# Exploring a minibinder for chloroplastic NifU-like protein 1

Target, chloroplastic NifU-like protein 1 from Pentapetalae: MKMGIERVLKEKFGEAVKDIRQIYDEETRETTVEAVNNHLGILRPTIKNYEGSVEVLSVEGGECLVKYVGPESIGSGIKAAIKDKFPDILNVTFSA

Starting binder: SVTVTVERRDGRYIVRVIARDKNGNEVVVAEEDVPSLESLFFFEDPHGRWQVIFSDRYYNYEVVVEEDDDGNFTVTTTIYPPNN

This is the structural model for those sequences.
Amino acid sequence: MKMGIERVLKEKFGEAVKDIRQIYDEETRETTVEAVNNHLGILRPTIKNYEGSVEVLSVEGGECLVKYVGPESIGSGIKAAIKDKFPDILNVTFSA
Amino acid sequence: SVTVTVERRDGRYIVRVIARDKNGNEVVVAEEDVPSLESLFFFEDPHGRWQVIFSDRYYNYEVVVEEDDDGNFTVTTTIYPPNN
Repeated sequence: MKMGIERVLKEKFGEAVKDIRQIYDEETRETTVEAVNNHLGILRPTIKNYEGSVEVLSVEGGECLVKYVGPESIGSGIKAAIKDKFPDILNVTFSA
Repeated sequence: SVTVTVERRDGRYIVRVIARDKNGNEVVVAEEDVPSLESLFFFEDPHGRWQVIFSDRYYNYEVVVEEDDDGNFTVTTTIYPPNN
């Protein structure tokens, strides 16, 4: 269970910012499939090392659908990072 | 246990990886001062190591932290350009 790690990360940001989303650039940006896929790019070599892959399939109405093959613990980190970067995304769901 | 903190200072960001041993002592095992923070991922890999992967507009950073049975931390930081 990786929820405890995510919680501590957000609490540690309280000294300067309330959560990691306040650290990201406040410039207007569109929350699109392309934007989320680009955000995940840095992680793809790591996922490939575990013979996995990640691809964002859709972003609609606060729901982000992702096709992810790989370790569950890394997947939990992916969901957290997407929600941290894109405040319009409320839920991330992994497709089969 | 491992935690990650980010401090914003003078338009830059300080990313710290903090390890906490079984006695509750906290040690900063990695610290990087970056001009921007484009993404940050924090997770435990399948081998029980903690990984912090983050990027600025110039480089990608990968910090891997492993605790051995004696409570010693082994930390590896890799810095590479974004297209690798």

All structures and binding outcomes described here are computed rather than measured.

## Trial 1

What happens when the starting binder takes T to E at position 5 and P to N at position 46?

Prediction: It is predicted to bind far more weakly, so the starting design remains the reference, the best so far and the basis for each trial. Binder P46 rests against target Y50 and P71, while binder T5 only grazes target F13. Polar asparagine may suit those rings poorly, but the variant cannot be placed reliably.

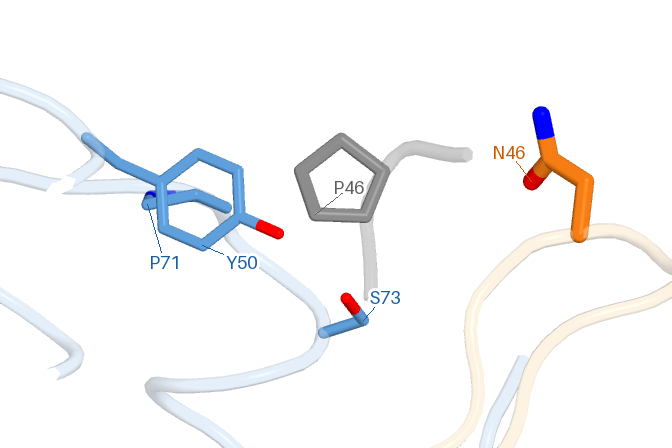
P to N at binder position 46 (old side chain gray, new orange), with target Y50, P71 and S73 in blue. Each close-up shows one of several predicted models, with close polar atoms joined by dashes; the discussion ignores those that don't recur across predictions.

## Trial 2

How do F to I at position 43 and Q to F at position 51 fare?

Prediction: The predicted effect is strongly negative. Binder F43 lies against target L43 and I74, and binder Q51 skims target T46 and Y50. No dependable arrangement emerges for the variant; branched isoleucine may cover the hydrophobic patch less well than a flat ring.

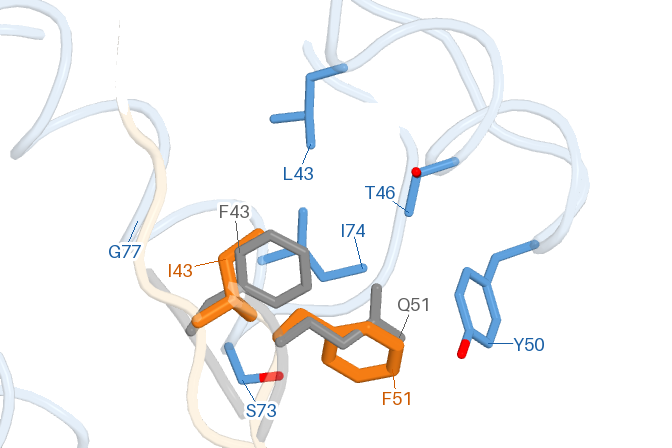
F to I at binder position 43 and Q to F at position 51, with target L43, T46, Y50 and I74.

## Trial 3

What about F to L at both positions 43 and 54?

Prediction: This is predicted to weaken binding greatly, leaving the binder's placement uncertain. Binder F54 only brushes target I42, so the more engaged F43 is the likelier cause. Hydrophobicity alone may not suffice there.

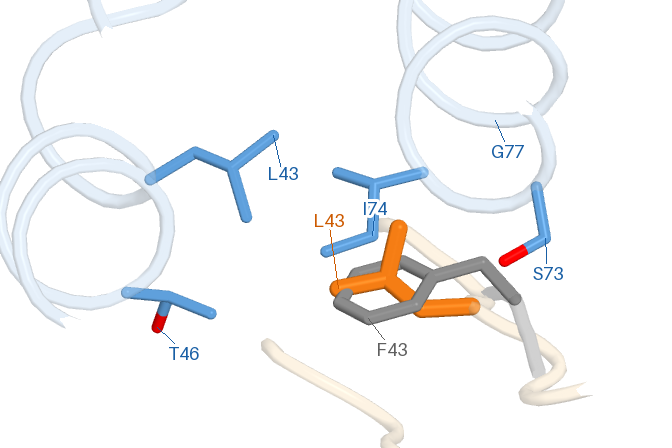
F to L at binder position 43, with target L43, T46 and I74.

## Trial 4

What follows from Y to H at position 13 and V to I at position 34?

Prediction: The variant is predicted to bind more tightly and becomes the reference. Binder H13 sits against target I23 as tyrosine does, and position 34 has no lasting target contact before or after. The binder shifts, bringing its S55 against target I42. That may help, but neither replacement can be credited alone.

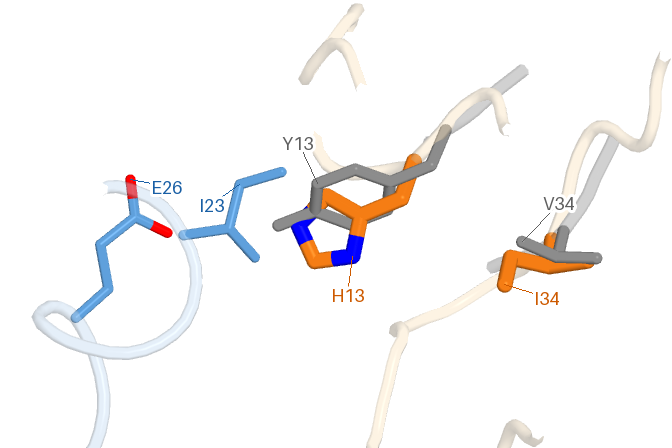
Y to H at binder position 13 and V to I at position 34, with target I23 and E26.

## Trial 5

How does the reference respond to V to L at position 4 and R to M at position 8?

Prediction: It is predicted to bind much more weakly. Binder R8 forms a salt bridge with target E26, which uncharged methionine cannot keep, a plausible cause. Position 4 loses its light touch on target A16, and the shifted binder gives up the backbone hydrogen bond between its L40 and target Y24.

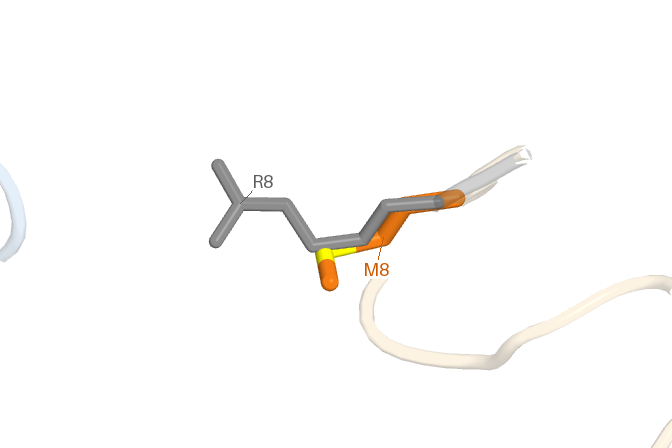
R to M at binder position 8, with no target residue near enough to draw.

## Trial 6

What do F to L at position 41 and F to Y at position 43 do?

Prediction: They are predicted to weaken binding sharply, and no reliable complex results. In the reference, binder F41 nestles among target H39, L40, I42, L43 and A81. Leucine removes that ring, while tyrosine adds a hydroxyl that may be unwelcome near target L43 and I74. Either could be responsible.

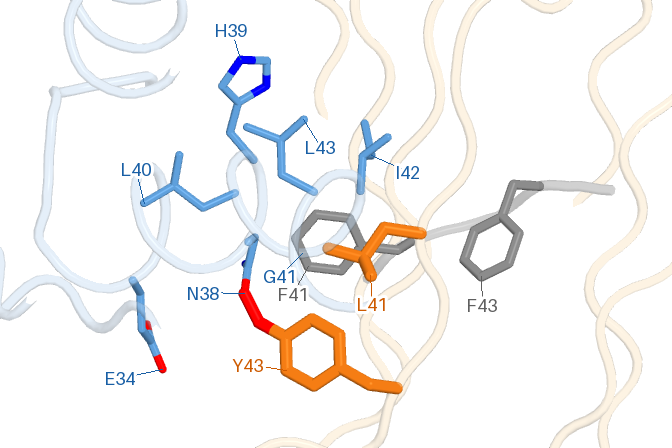
F to L at binder position 41 and F to Y at position 43, with target H39, L40, I42 and L43.

## Trial 7

What comes of S to Q at position 36 and L to M at position 37, both in a loop?

Prediction: The predicted effect is large and negative. Position 36 still grazes target E27, but binder L37's packing against target I20 gives way to methionine's faint contact with target I20 and Y24. The binder moves, separating its R8 from target E26 and its S55 from target I42. Leucine may help hold it in register.

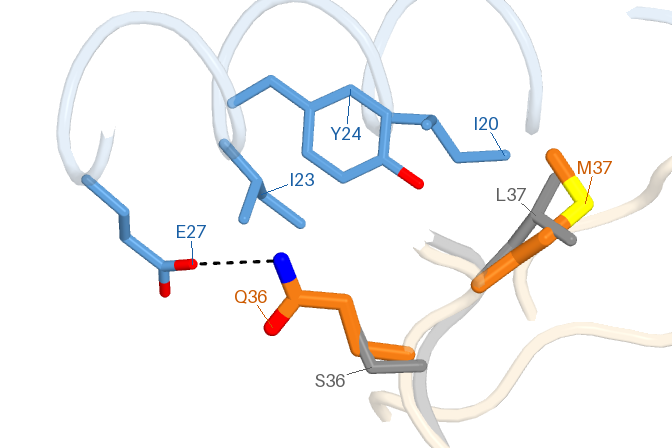
S to Q at binder position 36 and L to M at position 37, with target I20, Y24 and E27.

## Trial 8

How do E to M at position 7 and F to V at position 43 affect binding?

Prediction: The design is predicted to bind far more weakly, with no trustworthy placement. Binder E7 hardly reaches target I23, so suspicion falls on valine, probably too short to span target L43 and I74.

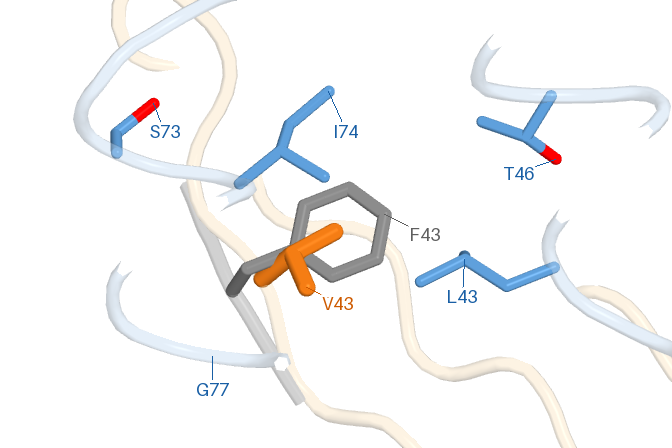
F to V at binder position 43, with target L43, T46 and I74.

## Trial 9

What if R to E at position 8 accompanies H to Y at position 13?

Prediction: The pair is predicted to weaken binding greatly. The salt bridge to target E26 disappears, and glutamate may repel that residue. The binder adopts a different pose, in which its Y13 skims target D25 instead of resting on target I23.

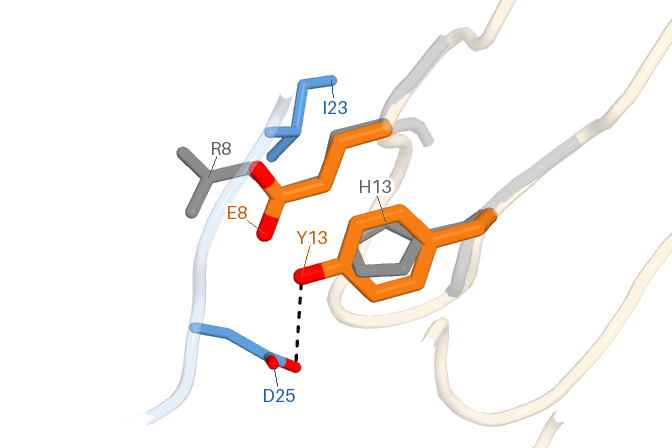
R to E at binder position 8 and H to Y at position 13, with target I23 and D25.

## Trial 10

What results from F to S at position 41 and D to N at position 45?

Prediction: The predicted effect is strongly negative, and the new contacts cannot be trusted. Serine puts a polar group where binder F41 meets a mostly hydrophobic surface, which may be costly. Binder D45 only brushes target Y50 and S73, though losing its charge could also matter.

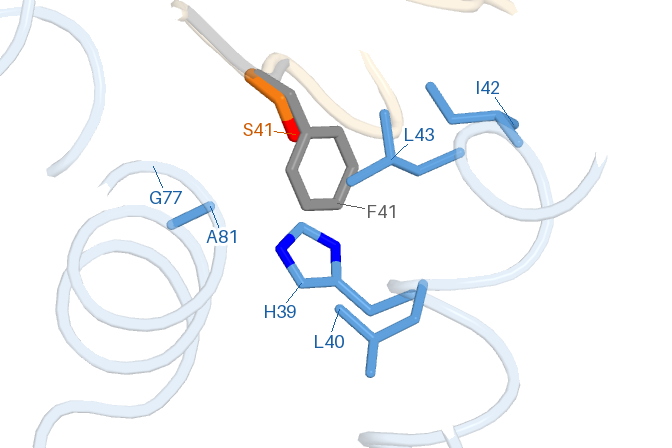
F to S at binder position 41, with target H39, I42, L43 and A81.

## Trial 11

How do R to K at position 8 and F to M at position 54 compare with the reference?

Prediction: The variant is predicted to bind much more weakly. Lysine keeps the charge yet loses the salt bridge to target E26, merely grazing target Q22, so arginine's reach and shape may matter. Position 54 still skims target I42, but binder S55 leaves that residue as the pose shifts.

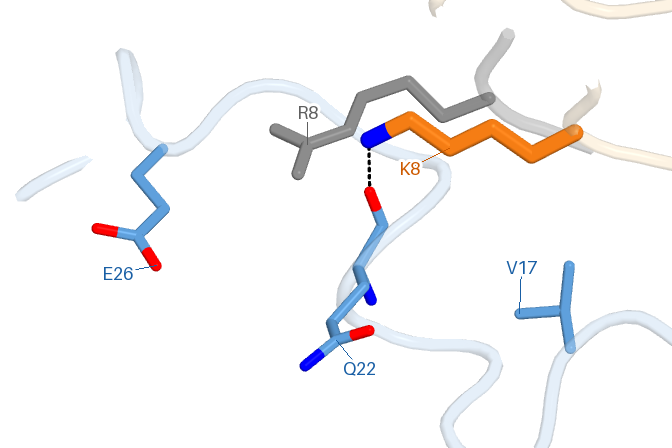
R to K at binder position 8, with target V17, Q22 and E26.

## Trial 12

What is the effect of F to N at position 41 with I to F at position 53?

Prediction: It is predicted to weaken binding severely, with no credible bound arrangement. Asparagine may be too polar for the surface around target L43, and phenylalanine may crowd the spot where binder I53 meets target I42 and T46.

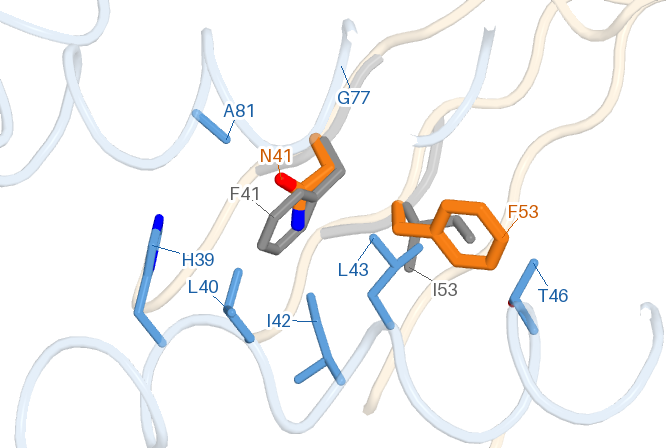
F to N at binder position 41 and I to F at position 53, with target I42, L43 and T46.

## Trial 13

Where do T to I at position 5 and H to Y at position 13 lead?

Prediction: The predicted effect is negative. Position 5 trades a light touch on target A16 for one on target V8. Binder Y13 keeps the packing against target I23 and adds a hydrogen bond to its backbone. However, the shifted binder loses its R8 salt bridge to target E26 and its S55 contact with target I42, perhaps outweighing that gain.

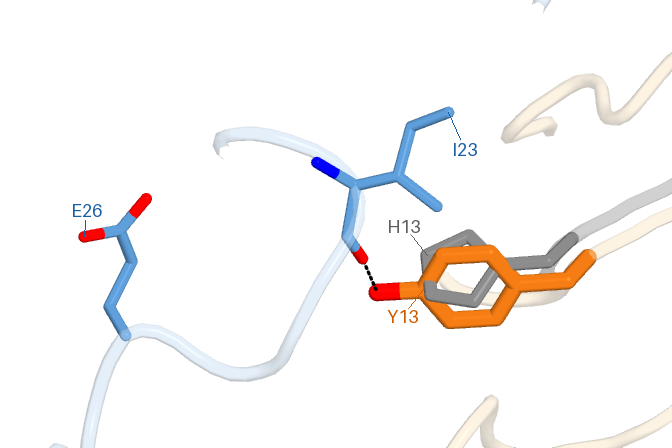
H to Y at binder position 13, with target I23 and E26.

## Trial 14

What happens with F to A at position 41 and N to L at position 60?

Prediction: The design is predicted to bind more tightly and becomes the reference. Of the ring's partners, binder A41 retains only target L43. Binder L60 lies against target I42 as asparagine does, plausibly a better hydrophobic match. The pose shifts, parting binder I53 from target T46 and binder S55 from target I42. The contacts do not fully explain the gain, and neither replacement is tested alone.

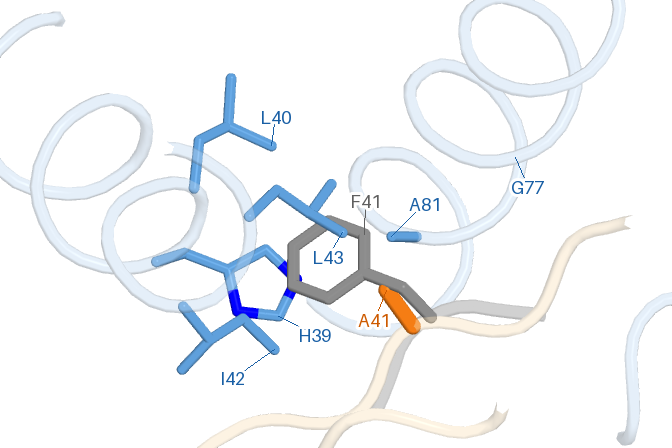
F to A at binder position 41, with target H39, I42, L43 and A81.

## Trial 15

How do R to E at position 8 and F to Y at position 43 play out?

Prediction: Together they are predicted to weaken binding greatly, leaving the pose unresolved. Binder R8 both leans on target E26 and pairs with its charge, so glutamate probably repels it. Tyrosine's hydroxyl may also disturb the fit of binder F43 against target L43, T46 and I74.

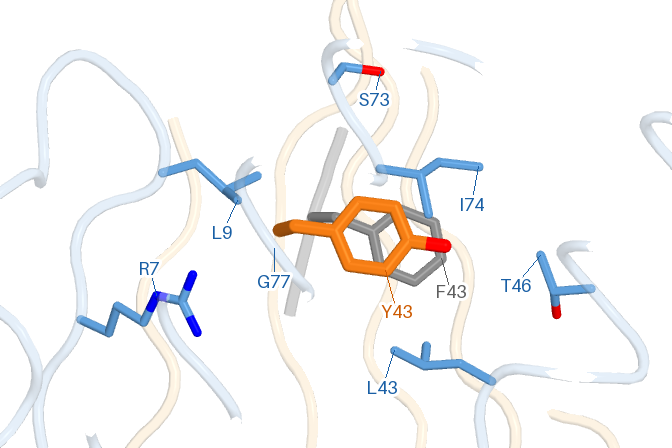
F to Y at binder position 43, with target L43, T46 and I74.

## Trial 16

What do L to F at position 40 and D to M at position 45 bring?

Prediction: The variant is predicted to bind far more weakly and cannot be positioned with confidence. Binder L40 fits against target I20 and makes a backbone hydrogen bond to target Y24; a bulkier ring could upset both. Methionine also removes a charge near target Y50 and S73.

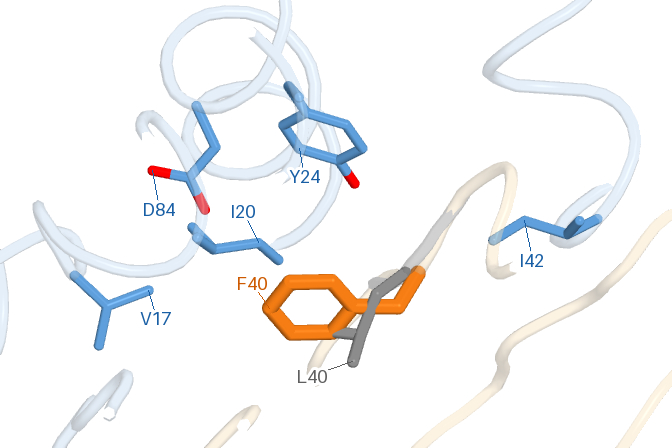
L to F at binder position 40, with target V17, I20 and Y24.

## Which design comes out ahead?

The design from trial 14 is predicted to bind far more tightly than the start, with a confidently modelled interface. It carries Y to H at position 13, V to I at position 34, F to A at position 41 and N to L at position 60.

Final binder: SVTVTVERRDGRHIVRVIARDKNGNEVVVAEEDIPSLESLAFFEDPHGRWQVIFSDRYYLYEVVVEEDDDGNFTVTTTIYPPNN

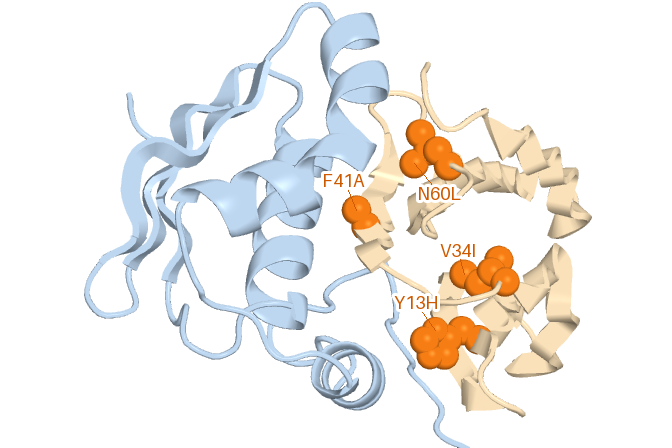
The whole final complex, with the target pale blue, the binder pale orange and side chains that differ from the start as orange spheres.

## What does this target want from a binder?

The predictions favor hydrophobic packing along the binder's fourth strand and flanking loops: L37 and L40 on target I20, F42 on target L9, F43 on target L43, T46 and I74, and P46 on target Y50 and P71. Backbone hydrogen bonds tie binder E38, L40 and E44 to target K85, Y24 and S73, respectively. Binder position 41 can be as small as alanine, at least when binder L60 joins I53 against target I42. Near target I23 and E26, the favored binder residues are arginine at position 8 for a salt bridge and histidine at position 13 for packing and hydrogen bonding.

Because replacements come in pairs, each preference is an inference. The predictions argue against replacing binder R8, even with lysine, exchanging F43 for an aliphatic residue or tyrosine, putting a polar side chain at position 41, and adding bulk at positions 40 or 53.